Scientist: The starting design is a 123-residue nanobody, and its target is a DUF4258 domain-containing protein from Alphaproteobacteria.

The target sequence is: MTAFRIRFTRHALDAMERRAIPAEWVEKTISAPDAIEPDPAGGGLLRAWRALPEAGGRSLRVVHRHEDPDIVVVVVTVFLDRGRESR

The nanobody sequence is: EVQLVESGGGLVKPGGSLRLSCAASGFTLKNLYMAWFRQAPGKEREFVSAIYGDDYTGYADSVKGRFTISRDNAKNSLYLQMNSLRAEDTAVYYCARPDVDGLNGYTLPFGYWGQGTLVTVSS

This is the structural model for those sequences.
């Protein structure tokens, strides 16, 4: 398999619906983030940010984890943040 | 134009080491998902290792503990340090980047590939 997969938890899908976040924005943020760091909740969780012109100057923050053995990313939740700048 | 150029392959005896390099141009490598794949004669291309941001590295079971992926953002380059090489590691090694425009049902293909560099592990 020469691709990686993105899965969404039910919680992530609910958050995307409530906040009108299309899956395309999440996929772009995961594959080409402006910044990544460990999530404060721990447990192997990461947070990735990407400034999205289509989001009115906000950055999408994607909380996710990786699963072995495949290249699989599981999206746990998403937020639109103000003030996160690209570095 | 996006380009990936692998180098550092060669002939090495079992137990030896090689360091592969992948020079990226036309994009900034920092933070991206980047991966090494390999293809042995008569076999399908298989996953070797991936890197994502600074903290995540992943490895195929067959190379865990022997191979180390890394990157140098200042040189815009990806590396694969291969130690304790075995005959089964003989393959053409490719570095690869996802194509963000190639979405296919929540699957992001590795749509950008280098030409490959040959590693031969032989007595």
């Amino acid at each position: 398999m020469t691709a990686f997969r993105i899965r969404f938890t039910r919680h992530a899908l609910d958050a995307m619906e409530r906040r009108a976040i299309p899956a395309e924005w999440v996929e772009k943020t995961i594959s080409a983030p402006d910044a990544i760091e460990p999530d404060p909740a721990g447990g192997g969780l990461l947070r990735a940010w990407r400034a999205l012109p289509e989001a009115g100057g906000r950055s999408l923050r994607v909380v996710h984890r990786h699963e072995d053995p495949d290249i699989v990313v599981v999206v746990v939740t998403v937020f639109l943040d103000r003030g996160r700048e690209s570095r | 134009e996006v380009q990936l150029v692998e180098s550092g392959g060669g002939l090495v005896k079992p137990g030896g080491s090689l360091r592969l390099s992948c020079a990226a141009s036309g994009f900034t490598l920092k933070n991206l998902y980047m991966a090494w794949f390999r293809q042995a004669p008569g076999k399908e291309r298989e996953f070797v290792s991936a890197i994502y941001g600074d903290d995540y590295t992943g490895y195929a079971d067959s190379v865990k503990g022997r191979f180390t992926i890394s990157r140098d953002n200042a040189k815009n380059s990806l590396y694969l340090q291969m130690n304790s090489l075995r005959a089964e590691d003989t393959a053409v090694y490719y570095c690869a980047r996802p194509d963000v425009d190639g979405l296919n049902g929540y699957t992001l293909p590795f749509g950008y590939w280098g030409q490959g560099t040959l590693v031969t592990v032989s007595s």

How does the nanobody sit on the target?

Colleague: Its CDR3 runs alongside the target's N-terminal strand, with binder Y106, L108 and F110 making backbone hydrogen bonds to target I6, F4 and T2, respectively. In CDR1, Y33 rests against target F4, H66 and V73, while Y52 in CDR2 reaches target I30, I36, L46 and their neighbors. Framework residues also touch target T2 and I71. Numbering is sequential along each chain and follows no antibody scheme. These structures, and every gain, loss or tie in binding, are computed rather than measured.

Scientist: Does L108D in the nanobody reduce binding to the target?

Colleague: Yes, it is predicted to reduce it. This CDR3 leucine lies against target F4, and with aspartate the binder has no reliable placement. A charge is probably costly beside that aromatic ring, so the starting design remains the current lead.

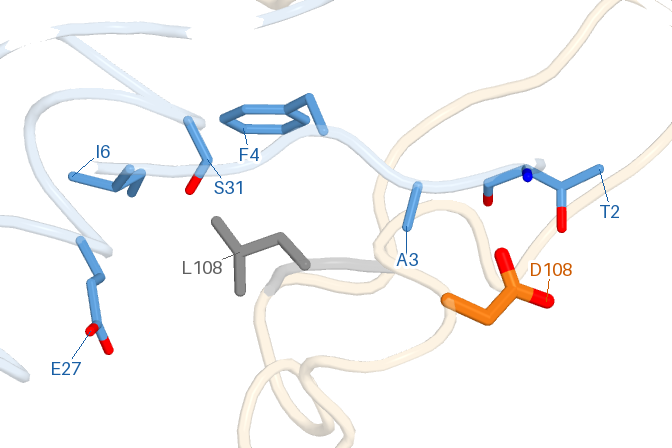
L108D is laid onto the earlier pose near target F4 and I6, with the old side chain gray, the new one orange and target residues blue. The close-ups each come from a single predicted structure, whose polar contacts are dashed; a bond that most other predictions lack is treated as absent in the text.

Scientist: What is the expected binding outcome of V100L?

Colleague: Improved binding is expected, and this variant becomes the current lead. The CDR3 valine only grazes target S31, whereas leucine settles against target A32, plausibly thanks to its longer nonpolar reach. Other contacts shift too: binder F47 and A50 meet target F4 as binder P98 leaves it.

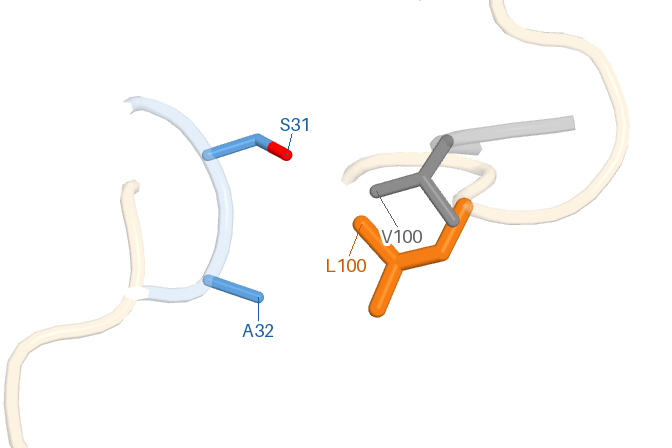
V100L is shown with target S31 and A32.

Scientist: What's the effect of G105D on binding?

Colleague: Negative, and strongly so in the prediction. The backbone of this CDR3 glycine hydrogen-bonds to E27 on the target's helix, and the aspartate variant cannot be placed with confidence. Repulsion between two acids is a likely cause, though the loop may also need glycine's flexibility.

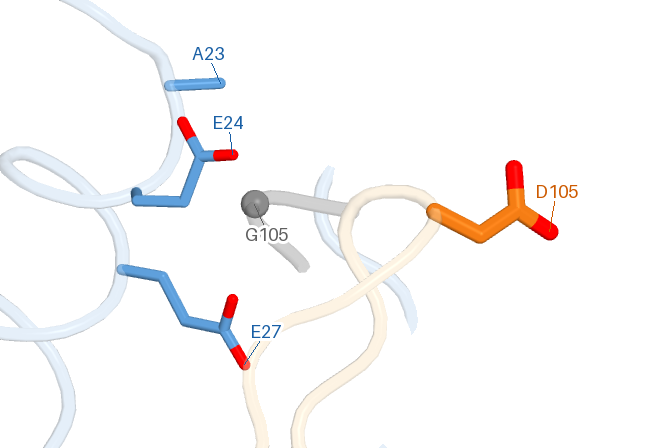
G105D is laid onto the earlier pose beside target A23, E24 and E27.

Scientist: Would the D55I variant outcompete the current lead for the target?

Colleague: Plausibly not; they are predicted to be evenly matched. The CDR2 aspartate just brushes target P38, while isoleucine lies against target I36, E37 and L46. The contacts don't explain why that extra packing brings no gain, and the substitution is not kept.

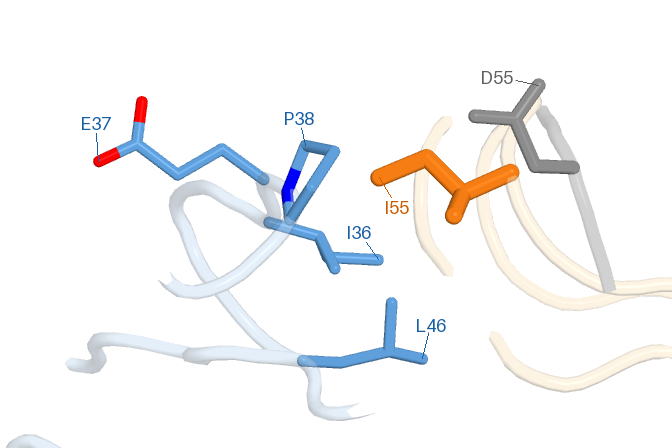
D55I is shown with target I36, E37, P38 and L46.

Scientist: Does L100N reduce binding?

Colleague: Yes, predicted binding falls sharply. Leucine covers target A32, but asparagine leaves the whole pose uncertain. Since leucine also beats valine, this CDR3 position seems to need both reach and nonpolar character.

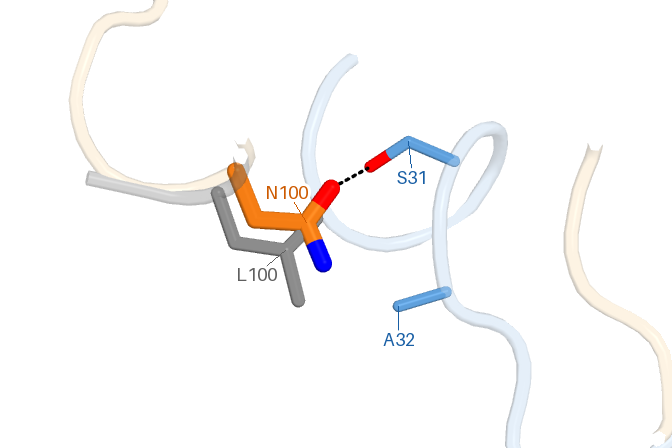
L100N is shown with target S31 and A32.

Scientist: What outcome should we expect from Y33L?

Colleague: Probably improved binding, according to the prediction, making this the current lead. The CDR1 tyrosine touches target F4, I30, H66 and V73 and hydrogen-bonds to that histidine. Leucine retains target F4 and a backbone bond with target S31, which it now also rests against. Meanwhile, binder Y56 gains target I36 and P38, binder L108 gains target I6, and binder Y52 loses target I30 and P33. The smaller side chain may let the surrounding loops settle better.

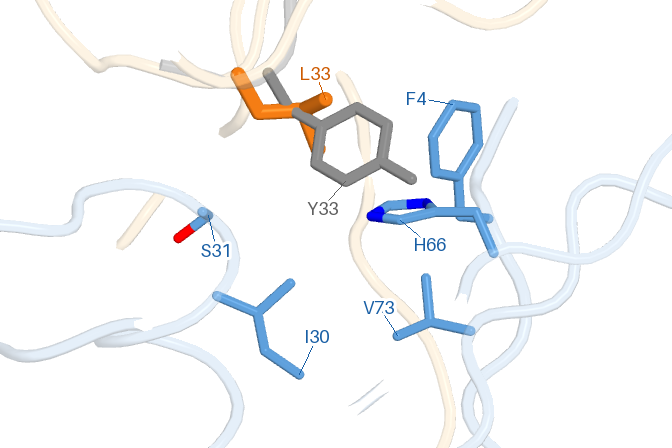
Y33L is shown with target F4, I30, S31, H66 and V73.

Scientist: What does L108I do to binding?

Colleague: Positive is the prediction, and isoleucine joins the current lead. Both residues pair their backbone with target F4 and contact target F4 and I6, but isoleucine trades target E27 for I30. That is a more hydrophobic partner, and a beta-branched residue may also suit this strand-like stretch of CDR3. Framework R45 gains a backbone bond with target M1 as well.

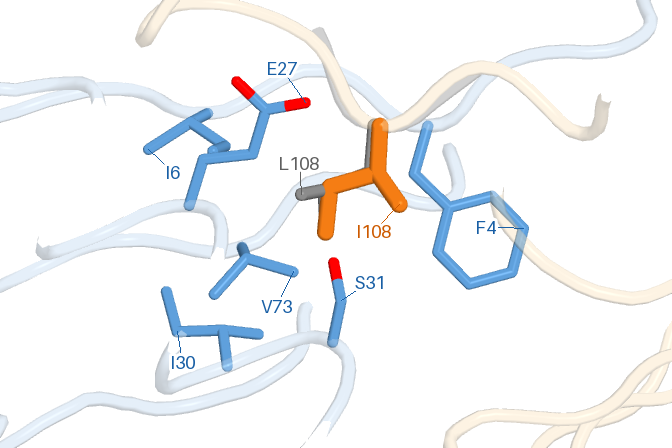
L108I is shown with target F4, I6, E27 and I30.

Scientist: Would N104T/G105R/T107R outcompete the current lead?

Colleague: No, it is predicted to lose. CDR3 positions 104 and 105 both give up their backbone hydrogen bonds to target E27, and binder I108 loses its packing against target F4. Neither arginine forms a steady salt bridge, despite the acidic helix nearby. The lost bonds may explain the drop, but no single substitution can be blamed.

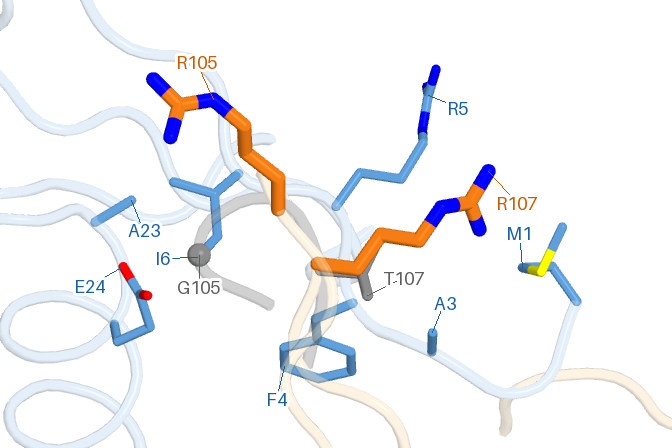
T107R and G105R are shown with target A3, F4, R5, I6, A23 and E24.

Scientist: Does L33F/N104S/T107Y reduce binding?

Colleague: Yes, it reduces the computed binding. Phenylalanine in CDR1 adds target I30, H66 and V73; in CDR3, serine keeps the backbone bond to target E27 and tyrosine meets target A3. These added contacts don't explain the loss. It echoes leucine's advantage over tyrosine at binder position 33, though the ring's effect is not isolated here.

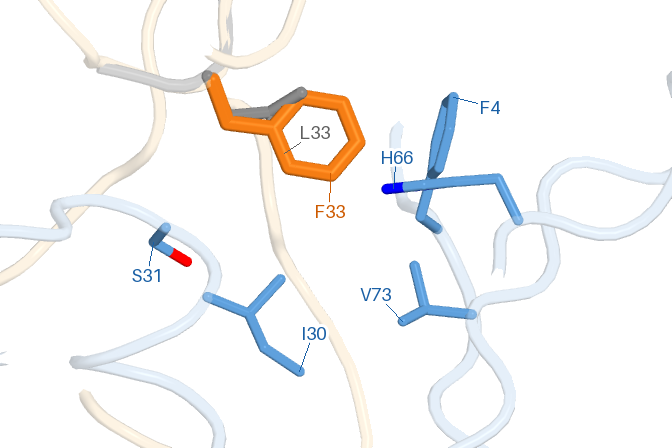
L33F is shown with target F4, I30, S31, H66 and V73.

Scientist: What is the expected outcome of L33P?

Colleague: Greatly diminished binding is expected. Proline still touches target F4 and S31, but the backbone hydrogen bond with that serine disappears. Proline has no amide hydrogen to donate and restricts the backbone, either of which could unsettle CDR1. Binder R45 also loses target M1 and T2.

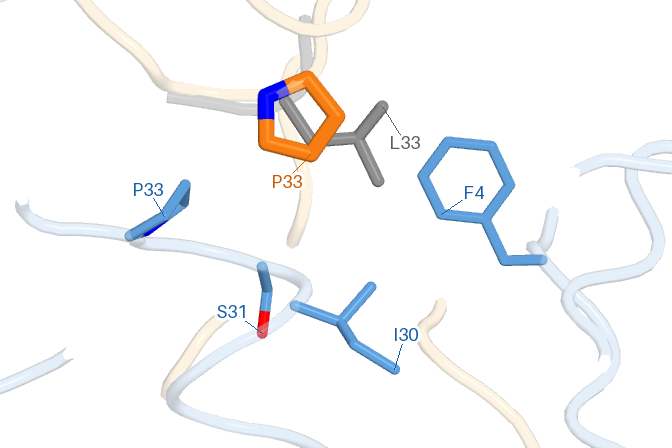
The binder's L33P is shown with target F4, I30, S31 and P33.

Scientist: What's the effect of L32V?

Colleague: Neutral, as modelled, so the current lead stands. This CDR1 leucine rests on target A32, while the shorter valine only skims target S31 and A32. That packing apparently contributes little.

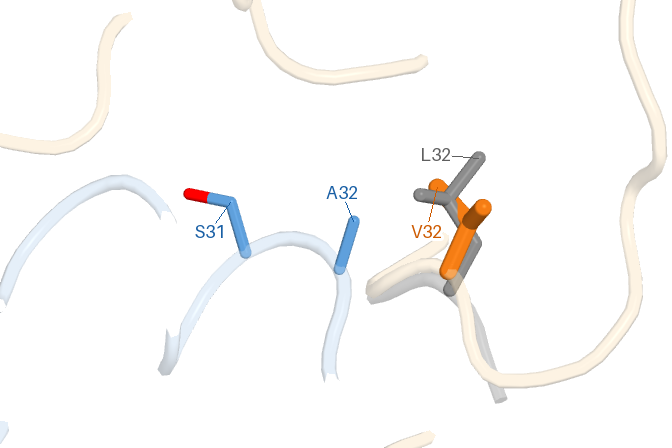
L32V is shown with target S31 and A32.

Scientist: Would the I108W variant outcompete the current lead?

Colleague: No, it is predicted to lose by a wide margin. Isoleucine fits among target F4, I6 and I30, and with tryptophan no dependable binding arrangement emerges. The double ring is probably too large to fit while CDR3 stays paired with the target strand.

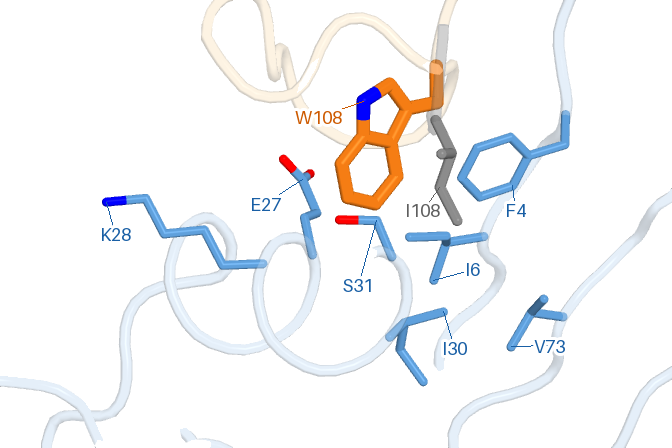
I108W is shown with target F4, I6, I30 and V73.

Scientist: Does F110H reduce binding?

Colleague: Yes, the predicted reduction is large. This CDR3 phenylalanine leans on target F4 and bonds through its backbone to target T2, whereas histidine holds no lasting contact. Framework R45 and F47 lose contacts too, although binder Y52 gains some. A smaller, more polar ring probably supports the hydrophobic cluster around target F4 poorly.

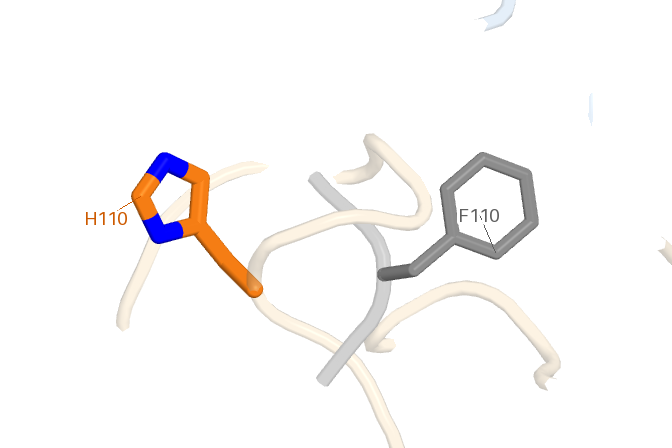
F110H is shown with the old binder laid onto the new pose and no target residue close enough to draw.

Scientist: What binding outcome is expected for L32V/D55V/G102N?

Colleague: Probably improved binding, by the prediction, and all three substitutions enter the current lead. In CDR2, valine lies against target I36, E37, P38 and L46, where aspartate has no stable contact, and binder Y52 regains target I30 and P33. Binder V32 only skims target S31 and A32, and binder N102, like the glycine it replaces, grazes target E27. It is tempting to credit position 55, but isoleucine makes similar contacts there without a gain in an earlier background, so the benefit belongs to the combination.

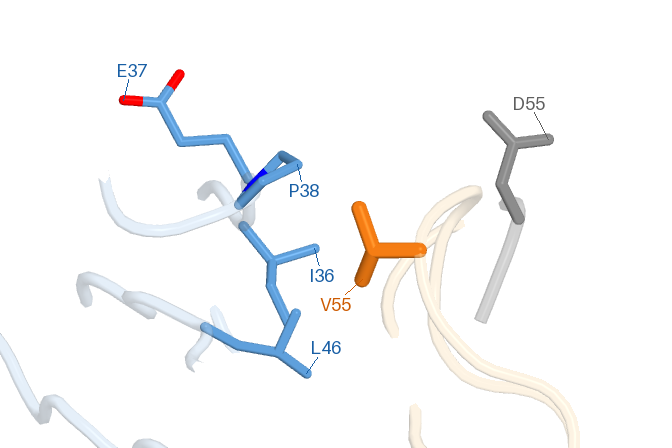
D55V is shown with target I36, E37, P38 and L46.

Scientist: What's the effect of L33Y/Y52W/L103K?

Colleague: Negative, with a large predicted loss. Binder position 33 loses its backbone bond with target S31, and tryptophan in CDR2 gives up tyrosine's hydrogen bond to the backbone of target I30. Lysine in CDR3 forms a salt bridge with target E27 but drops leucine's contacts with target E24 and K28. The salt bridge apparently cannot offset the losses, though the three effects can't be separated.

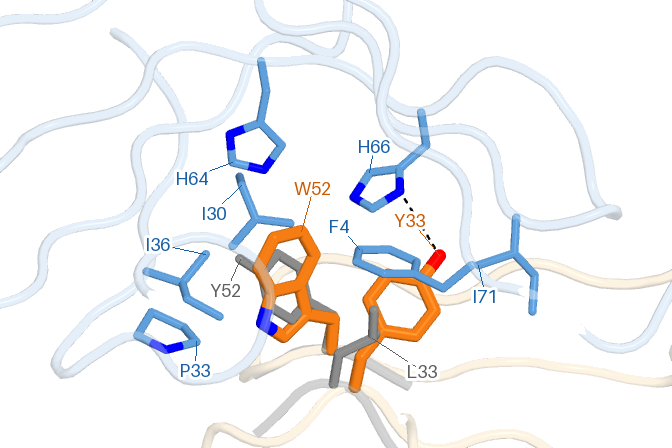
Y52W and L33Y are shown with target F4, I30, I36, H64, H66 and I71.

Scientist: Would F110W outcompete the current lead?

Colleague: No, it would plausibly lose, going by the prediction. Tryptophan contacts target A3 in place of F4 and lacks the backbone bond with target T2. Binder I108 also loses target I30, and binder W113 loses target T2. The larger ring may push this end of CDR3 out of alignment.

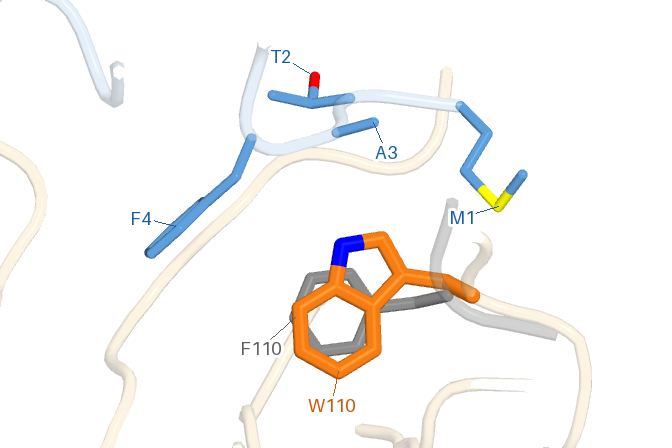
F110W is shown with target M1, T2, A3 and F4.

Scientist: Does T107N reduce binding?

Colleague: No, predicted binding holds, and the current lead is unchanged. Threonine lightly brushes the target's N-terminal strand and E27, while asparagine rests on target A3. Side chains alternate direction along a strand, so this one may point away from the hydrophobic site that binder I108 fills.

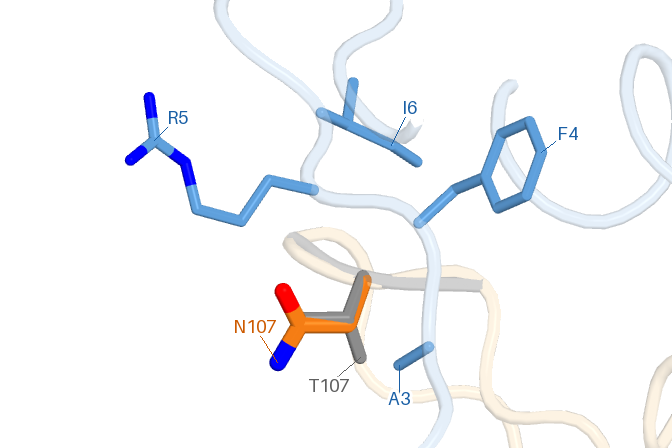
T107N is shown with target A3, F4, R5 and I6.

Scientist: What is the expected outcome of P109N?

Colleague: Binding is expected to stay about the same, and the substitution is not carried forward. Both residues make only glancing contact with target T2 and A3, which suggests this CDR3 side chain contributes little. Binder L33 loses its packing against target S31 at no evident cost.

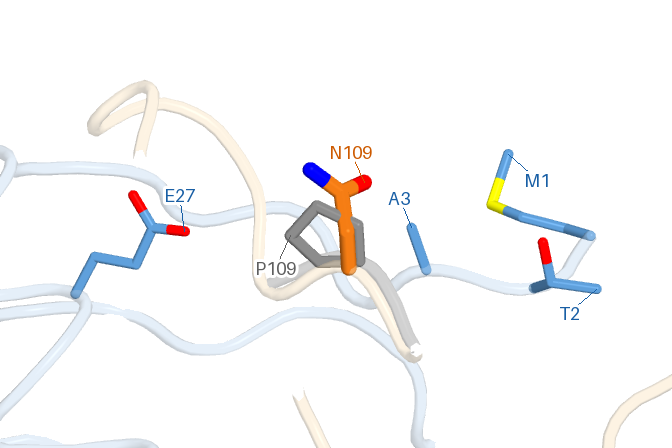
P109N is shown with target M1, T2, A3 and E27.

Scientist: What's the effect of I108W on the current lead?

Colleague: Negative, and again the predicted loss is large. Isoleucine's fit against target F4, I6 and I30 gives way to an uncertain pose. The apparent size limit persists with L32V/D55V/G102N in place.

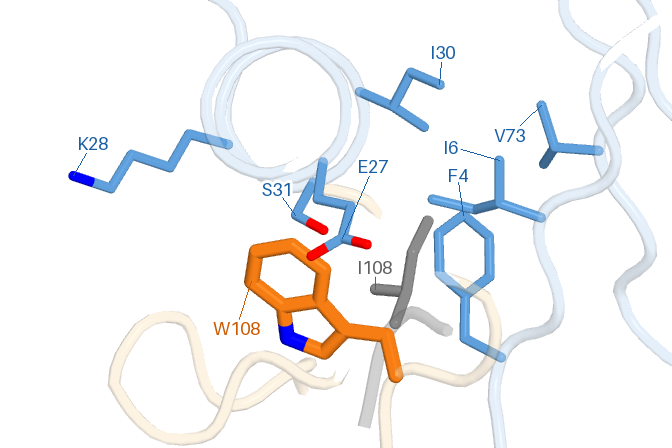
I108W is shown in this background with target F4, I6, I30 and V73.

Scientist: Which design comes out best overall?

Colleague: The one carrying L32V/Y33L/D55V/V100L/G102N/L108I. It is predicted to bind far better than the starting design, and its interface is modelled with confidence.

Its sequence is: EVQLVESGGGLVKPGGSLRLSCAASGFTLKNVLMAWFRQAPGKEREFVSAIYGDVYTGYADSVKGRFTISRDNAKNSLYLQMNSLRAEDTAVYYCARPDLDNLNGYTIPFGYWGQGTLVTVSS

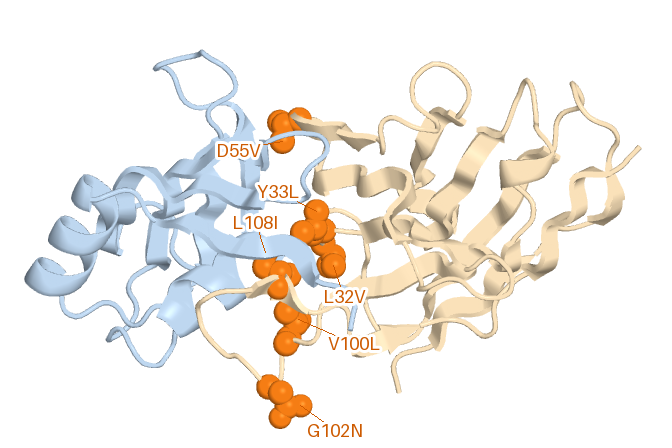
The whole final complex is shown with the target pale blue, the binder pale orange and the side chains that differ from the start as orange spheres.

Scientist: So what does this target want from a binder?

Colleague: The predictions favor a CDR3 whose backbone at positions 106, 108 and 110 pairs with target I6, F4 and T2, supported by nonpolar side chains of the proper size around target F4. On the binder, that means isoleucine at 108, phenylalanine at 110, and leucine at 33 with its backbone free to bond to target S31. They also favor leucine at binder position 100 to reach target A32, and glycine at 105 in the turn that bonds to target E27. In CDR2, the best design uses Y52 and V55 to cover the patch around target I36 and L46, although neither contribution is isolated.

Binder positions 32, 107 and 109 each tolerate the single substitution tried there. The predictions argue against aspartate at binder positions 105 or 108, tryptophan at 108 or 110, histidine at 110, asparagine at 100 and proline at 33. Extra contacts alone do not ensure better predicted binding; the favored side chains fit their sites while leaving the backbone hydrogen bonds intact.